# Reading the interface between a nanobody and a DUF2190 protein

The target is a DUF2190 family protein from Lachnospiraceae: MKRELYNNVKLIPGGTAVAIDRSGFLSAIVAASVTTAADGQKVAFSVTHCDTQDGEFVAVDDDHIGIDGPLREAAVKTGDMLNVDIDLLGCKQYIKITPTTEATVVYAVVLGDPAQAPV

The starting binder is a 121-residue nanobody: EVQLVESGGGLVQPGGSLTLSCAASGFTLSSYLMAWYRQAPGKKRELVAGIRRTGRTSYMDSVKGRFTISRDNAKNSVYLQMNSLRAEDTAVYYCARNNGGVFRRSYFDHWGQGTLVTVSS

Predicted complex (target, then binder):
Amino acid sequence: MKRELYNNVKLIPGGTAVAIDRSGFLSAIVAASVTTAADGQKVAFSVTHCDTQDGEFVAVDDDHIGIDGPLREAAVKTGDMLNVDIDLLGCKQYIKITPTTEATVVYAVVLGDPAQAPV
Amino acid sequence: EVQLVESGGGLVQPGGSLTLSCAASGFTLSSYLMAWYRQAPGKKRELVAGIRRTGRTSYMDSVKGRFTISRDNAKNSVYLQMNSLRAEDTAVYYCARNNGGVFRRSYFDHWGQGTLVTVSS
Repeated sequence: MKRELYNNVKLIPGGTAVAIDRSGFLSAIVAASVTTAADGQKVAFSVTHCDTQDGEFVAVDDDHIGIDGPLREAAVKTGDMLNVDIDLLGCKQYIKITPTTEATVVYAVVLGDPAQAPV
Repeated sequence: EVQLVESGGGLVQPGGSLTLSCAASGFTLSSYLMAWYRQAPGKKRELVAGIRRTGRTSYMDSVKGRFTISRDNAKNSVYLQMNSLRAEDTAVYYCARNNGGVFRRSYFDHWGQGTLVTVSS
């Protein structure tokens, strides 16, 4: 039987007010659209985690974020689209993804790689 | 040619210990995220532990505190120390290489043939 895309991913709206329950997923992508950027502005995100939804969130280690380091600190322009790979292996159950960017972005979080999916 | 060869599996009693080895050749081990997966009879293959290019390790909750992944870059080898073994740890264990540097299942591009661990009384 074919695996369907929506059975193996979960889309979460962007925002810093809501902890994301990542249970059962081993990866995430932050999908972002740069809505406003002045010359030389950069896009970056931080990832924090906690065992509880309302607890004290602390930073995940930088090696959970894509090859381009802890944050993608590339200059961007209005209209740029980007994805940030996030590795959830060993993270606590709840995560928050917070833009630390100079530019203005709209973003969403896509959870993926269910823990027991075939390779 | 990239190769991963696992060894160290065997029969062990509950509560016992085993050390699995993964000898890597054809690439520089420290440039890749490496992981151990396992597949129990009748079950899907599941992640066990990973070691990132930085050397930082992560574990699935079912093995945390009992298993330790490590690597020796000079010997180009990855290890899995398994302690306090339980019947549910019975599986074929696979070493895998990740080309993307973060855990994402599609980034695992090479797999070993596996080594069998049997935990029984």

Numbering is sequential along each chain, with no antibody scheme. The site on the target combines acidic residues (D61, D63, D85, D87 and D113) with the hydrophobic L26 and L89. The nanobody meets it with CDR2, CDR3 and some framework.

Every structure here, and every verdict on binding, is computed rather than measured. Each design makes its swaps on the template, the best design so far, which is initially the starting nanobody.

## CDR2 and CDR3 around the target's strands

True or false: S58F with R104S makes the nanobody a weaker binder? True, it is predicted to become weaker. In the template, S58 hydrogen-bonds to the backbone of target L89. R104 hydrogen-bonds to the target's S27 and A28 backbone, rests against I29 and forms a salt bridge with D85. Serine is probably too short for that network, but the design has no reliable pose, and either swap could be responsible.

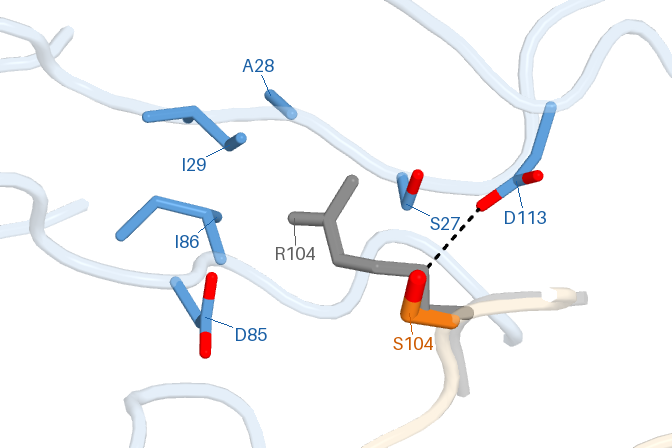
R104S near target S27, A28, I29 and D85, with the old side chain gray, the new one orange and target residues blue. Throughout, dashed lines are the polar contacts of just the one model drawn; a bond that most other predictions lack is treated as absent in the text.

True or false: relative to the template, G100M with V102W would favor binding? False; the pair is expected to disfavor it. In CDR3, G100 only grazes target I67, while V102 lies against target G66 and D87. Both swaps add bulk, so crowding is plausible, though the new side chains cannot be placed with confidence.

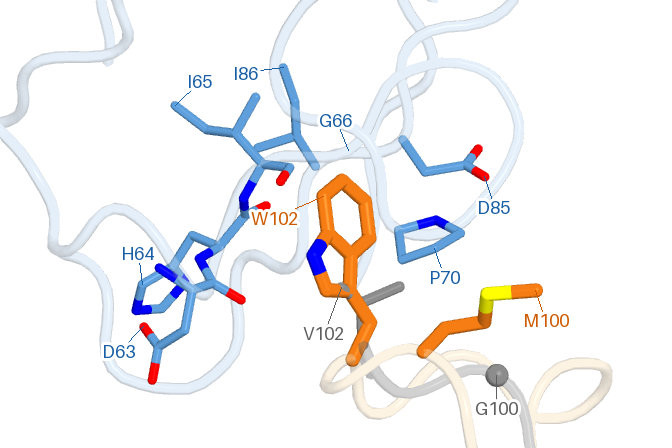
G100M and V102W near target H64, I65, G66 and P70.

Could S58D weaken the interaction? Unlikely; predicted binding stays similar, and the template keeps its serine. Aspartate still touches target L89 but gives up the hydrogen bond to its backbone, which suggests that this bond contributes little.

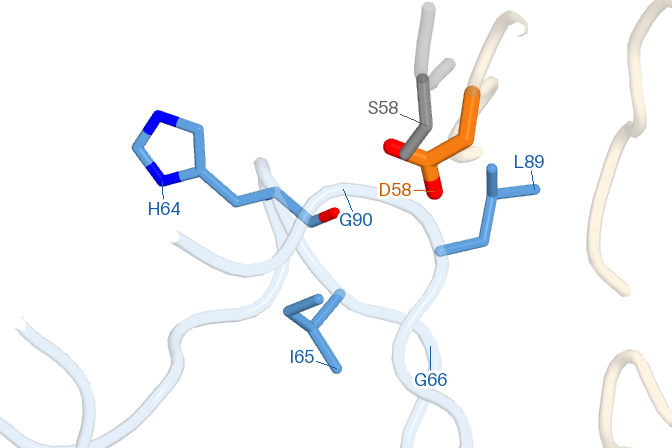
S58D beside target L89 and G90.

Assuming a design with G50M and R105W were built, would it beat the template? Probably not; it is predicted to fall far short. G50 in CDR2 just brushes target L89. R105 in CDR3 lies against target D113, bonds to it through its own backbone, and also hydrogen-bonds to the backbone of target P114. Methionine may lack room, and tryptophan removes a positive charge beside an acid, but no dependable pose supports either explanation.

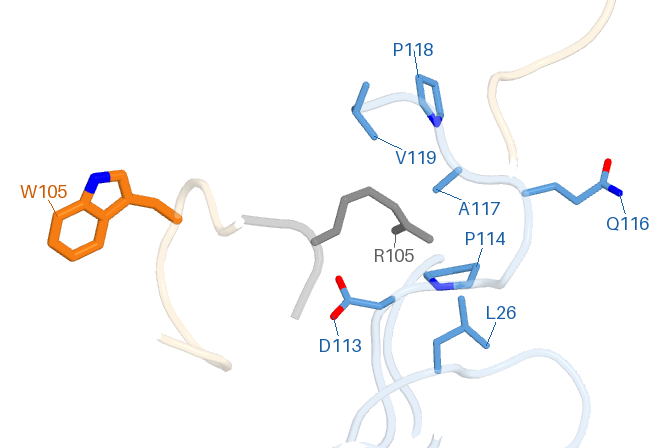
R105W laid onto the template's pose, near target D113, P114 and A117.

Does R52E retain, exceed or fall short of the template's binding? It is predicted to fall short. R52 in CDR2 forms a salt bridge with target D87, leans on D63 and H64, and hydrogen-bonds to the L89 backbone. Glutamate's placement is uncertain, but the nearby aspartates would presumably repel it.

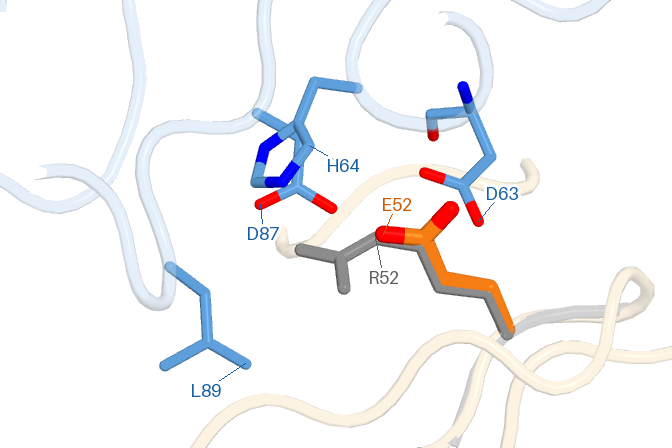
R52E laid onto the template's pose, among target D63, H64, D87 and L89.

Does R52F with G100R compromise binding? Yes, according to the prediction. Phenylalanine cannot replace the salt bridge from R52 to target D87, and an arginine at the lightly engaged position 100 apparently does not compensate. The new contacts are unresolved, but since net charge is unchanged, where the charge sits may matter more than the total.

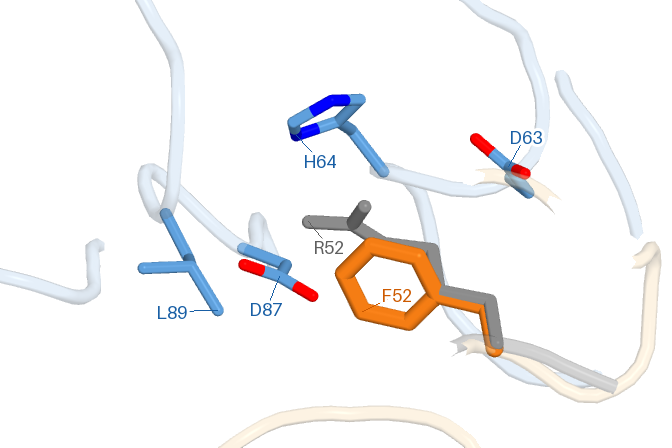
R52F laid onto the template's pose, near target D63, H64 and D87.

## The middle of CDR3

True or false: V102R with R104K makes a weaker binder? True, the modelled binding weakens. A long, charged side chain replaces the compact valine beside target G66. Lysine keeps the charge facing target D85 but lacks arginine's broad array of hydrogen-bond donors. With no trustworthy pose, neither swap can be singled out.

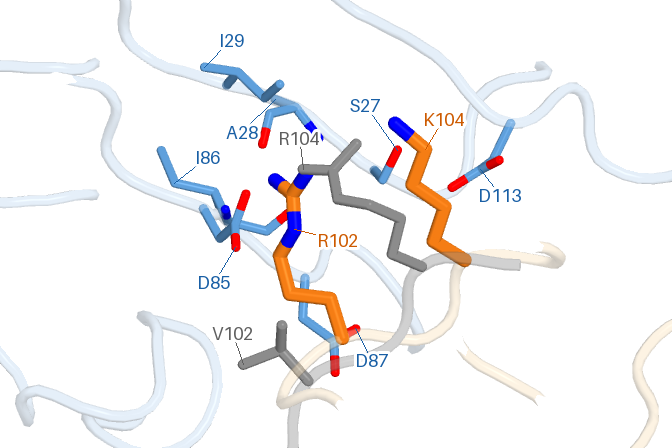
V102R and R104K laid onto the template's pose, near target S27, D85 and D87.

True or false: V102A would favor binding relative to the template? False; it is predicted to disfavor binding. The structure is uncertain, but trimming away two methyl groups probably sacrifices packing against target G66 and D87.

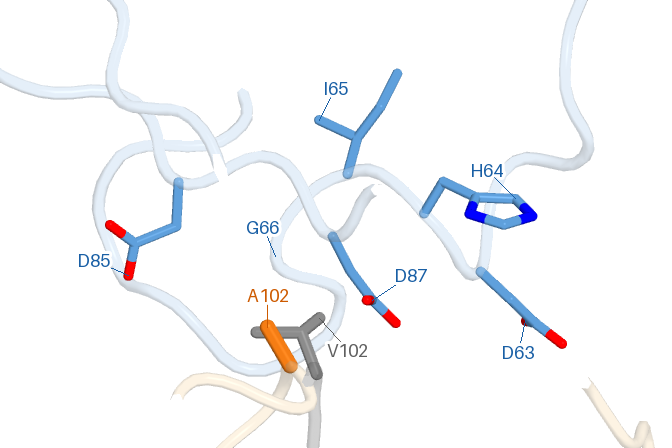
V102A beside target I65, G66 and D87.

Could V102F weaken the interaction? Yes, the computation says it likely does. The ring finds no convincing position where valine meets target G66 and D87. Since smaller and larger side chains both lose, this spot seems to select for shape more than hydrophobicity.

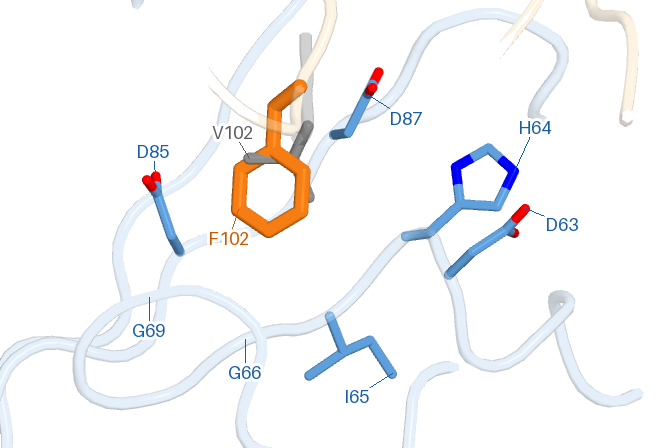
V102F near target I65, G66, D85 and D87.

## CDR2 and its neighbors, facing target D63 and L89

Assuming an R56W design were built, would it beat the template? Probably not; it is expected to fall short. R56 lies against target D61 and D63 and forms salt bridges with both. Tryptophan, which cannot be reliably placed, would bring a bulky, mostly nonpolar ring to carboxylates that prefer water or polar partners.

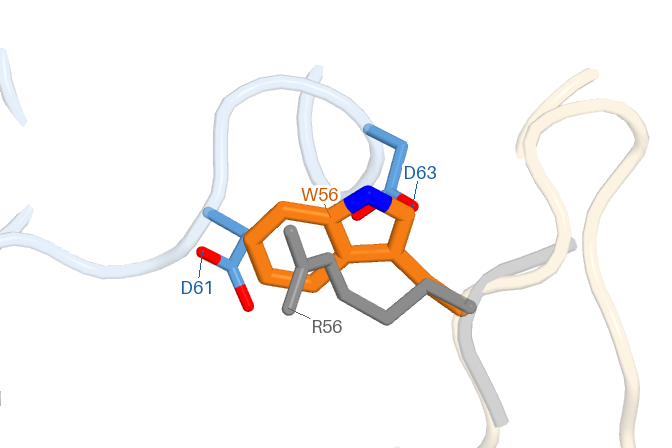
R56W laid onto the template's pose, beside target D61 and D63.

Does L33N with R52N retain, exceed or fall short of the template's binding? The prediction has it falling short. L33 in CDR1 makes only glancing contact with target D87, whereas R52 pairs with its charge. A short, neutral asparagine cannot keep that salt bridge, which is a plausible cause, although the new pose is unclear and L33N may contribute.

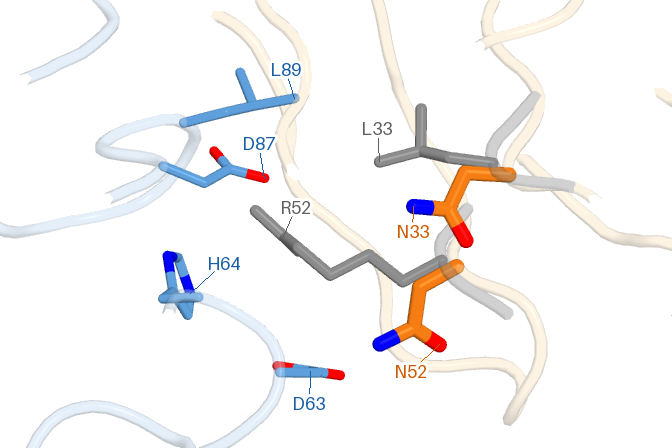
L33N and R52N laid onto the template's pose, near target D63, H64 and D87.

Does R56S compromise binding? No, it is a predicted improvement, and this design becomes the template. Serine gives up the salt bridges to target D61 and D63 but still touches D63 and hydrogen-bonds to it.

Other contacts shift too. Binder R52 trades its hydrogen bond to the target's L89 backbone for bonds to H64 and the D63 backbone. In the framework, K64 gains a bond to the backbone of target G90, while M60 loses touch with target L26. Given the tryptophan result, removing arginine is not enough in itself: a small polar residue may let the loop settle better against D63.

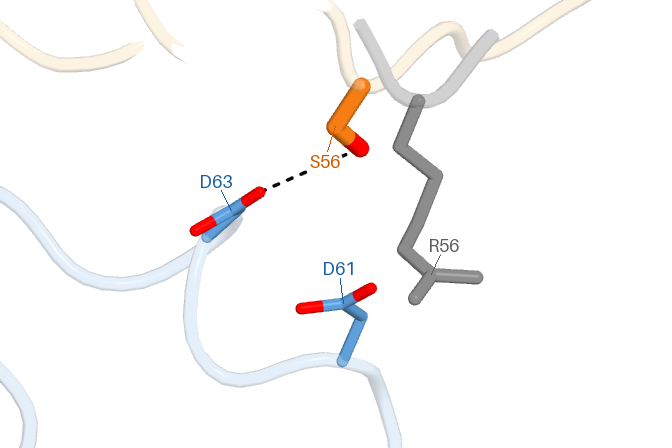
R56S beside target D61 and D63.

True or false: G50L makes this new template a weaker binder? True, and by a wide predicted margin. Glycine has no side chain yet already skims target L89. No reliable pose emerges for leucine, but this result and the earlier pair containing G50M both suggest there is little room here.

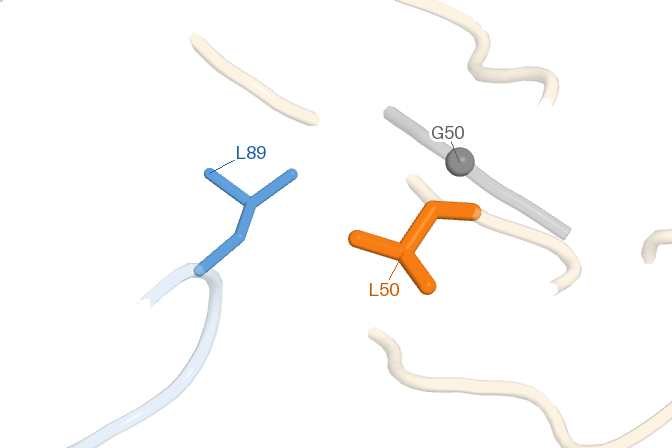
G50L beside target L89.

## Along CDR3, and across to T54

True or false: relative to the template, V102I would favor binding? False; it is expected to disfavor binding strongly. In the current template, V102 nestles against target I65, D85, I86 and D87. Isoleucine adds just one carbon, so the fit may be very tight, though without a credible pose the contacts cannot explain so large a loss.

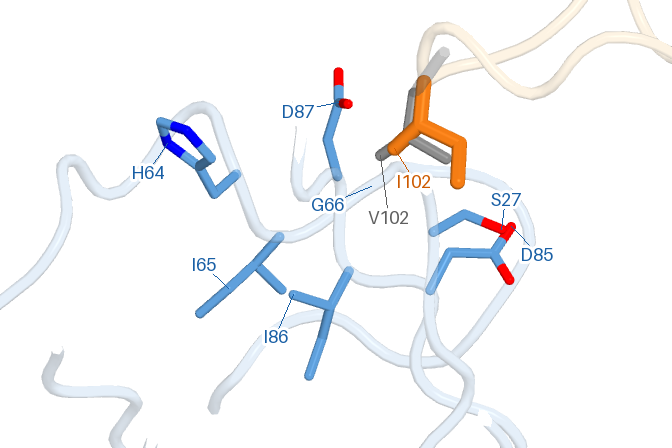
V102I among target I65, D85, I86 and D87.

Could V102K with F103Y weaken the interaction? Yes, it is predicted to weaken it greatly. F103 rests on target D87 and hydrogen-bonds to it through its own backbone, which tyrosine could also do in principle. The other results at 102 cast suspicion on lysine, but the pose is unsettled and the tyrosine is not tested alone.

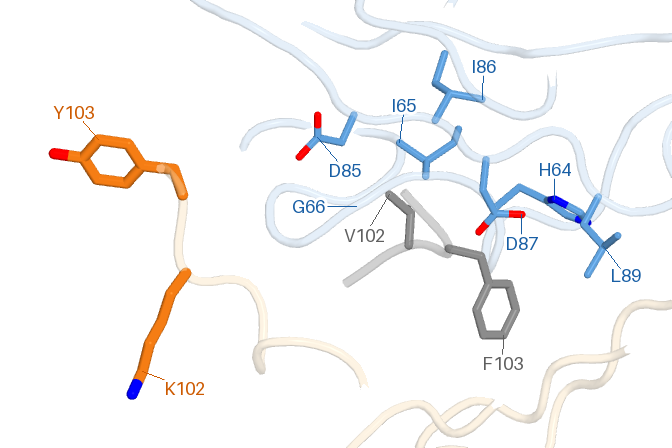
V102K and F103Y laid onto the template's pose, near target I65, D85, D87 and L89.

Assuming a design with G101Y and F103L were built, would it beat the template? Most likely, yes; the predicted gain is large, and both swaps enter the template. G101 hardly reaches target D63 and G66, whereas Y101 lies against target G69 and P70. Glycine and proline offer good surfaces for an aromatic ring. L103 keeps both the packing and the backbone hydrogen bond with target D87. The added tyrosine contact is an appealing explanation, but the credit belongs to the pair.

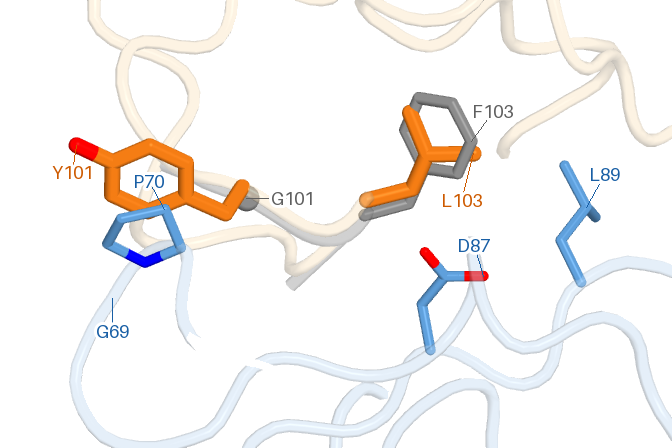
G101Y and F103L with target G69, P70, D87 and L89.

Does T54S with R105D retain, exceed or fall short of the template's binding? It is predicted to fall far short. In CDR2, S54 keeps threonine's hydrogen bond to target D63 but loses its packing. D105 keeps its backbone bond and contact with target D113, but loses target P114 and A117 and sets one negative charge beside another. Binder R104 also loses its bond to the backbone of target A28. Repulsion from D113 probably contributes, though the swaps are not separated.

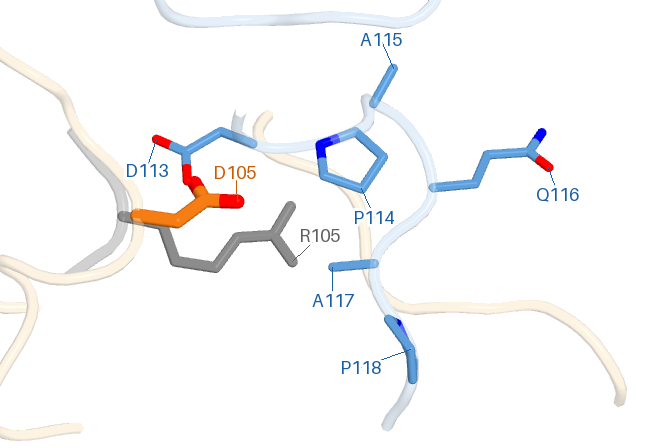
R105D near target D113, P114 and A117.

## The whole interface

The best design overall carries R56S, G101Y and F103L: EVQLVESGGGLVQPGGSLTLSCAASGFTLSSYLMAWYRQAPGKKRELVAGIRRTGSTSYMDSVKGRFTISRDNAKNSVYLQMNSLRAEDTAVYYCARNNGYVLRRSYFDHWGQGTLVTVSS

It is predicted to bind far better than the starting nanobody, with moderate confidence in the modelled interface.

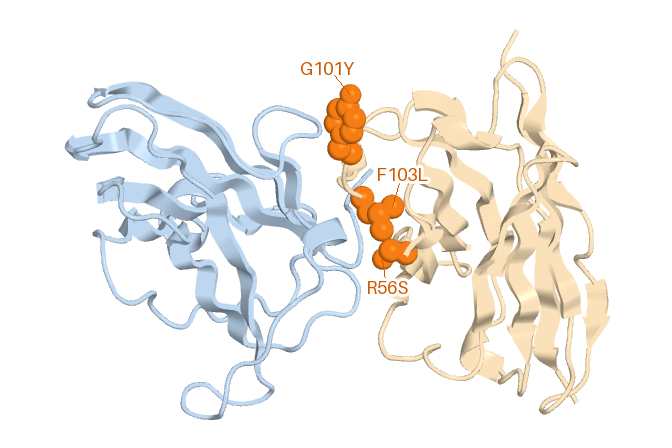
The final complex, with the target pale blue, the binder pale orange and the side chains from R56S, G101Y and F103L as orange spheres.

What does this target want from a binder? The predictions favor arginine at particular places: binder R52 at target D87, R104 at target D85, and R105 beside target D113, although the last two are changed only in paired swaps. Facing target D63, they favor small polar residues, with serine at 56 and threonine retained at 54. In CDR3, they favor valine at 102 over every alternative tried, flanked by the Y101 and L103 pair.

Binder L47 against target L26 and L89, and binder Y107 bonded to target D85, add modelled support but remain untested. Position 58 accepts either serine or aspartate.

The predictions argue against bulk at binder positions 50 and 56, any resizing at 102, and negative charge at 52 or, probably, 105. Even on this acidic surface, they favor positive charge only where it fits.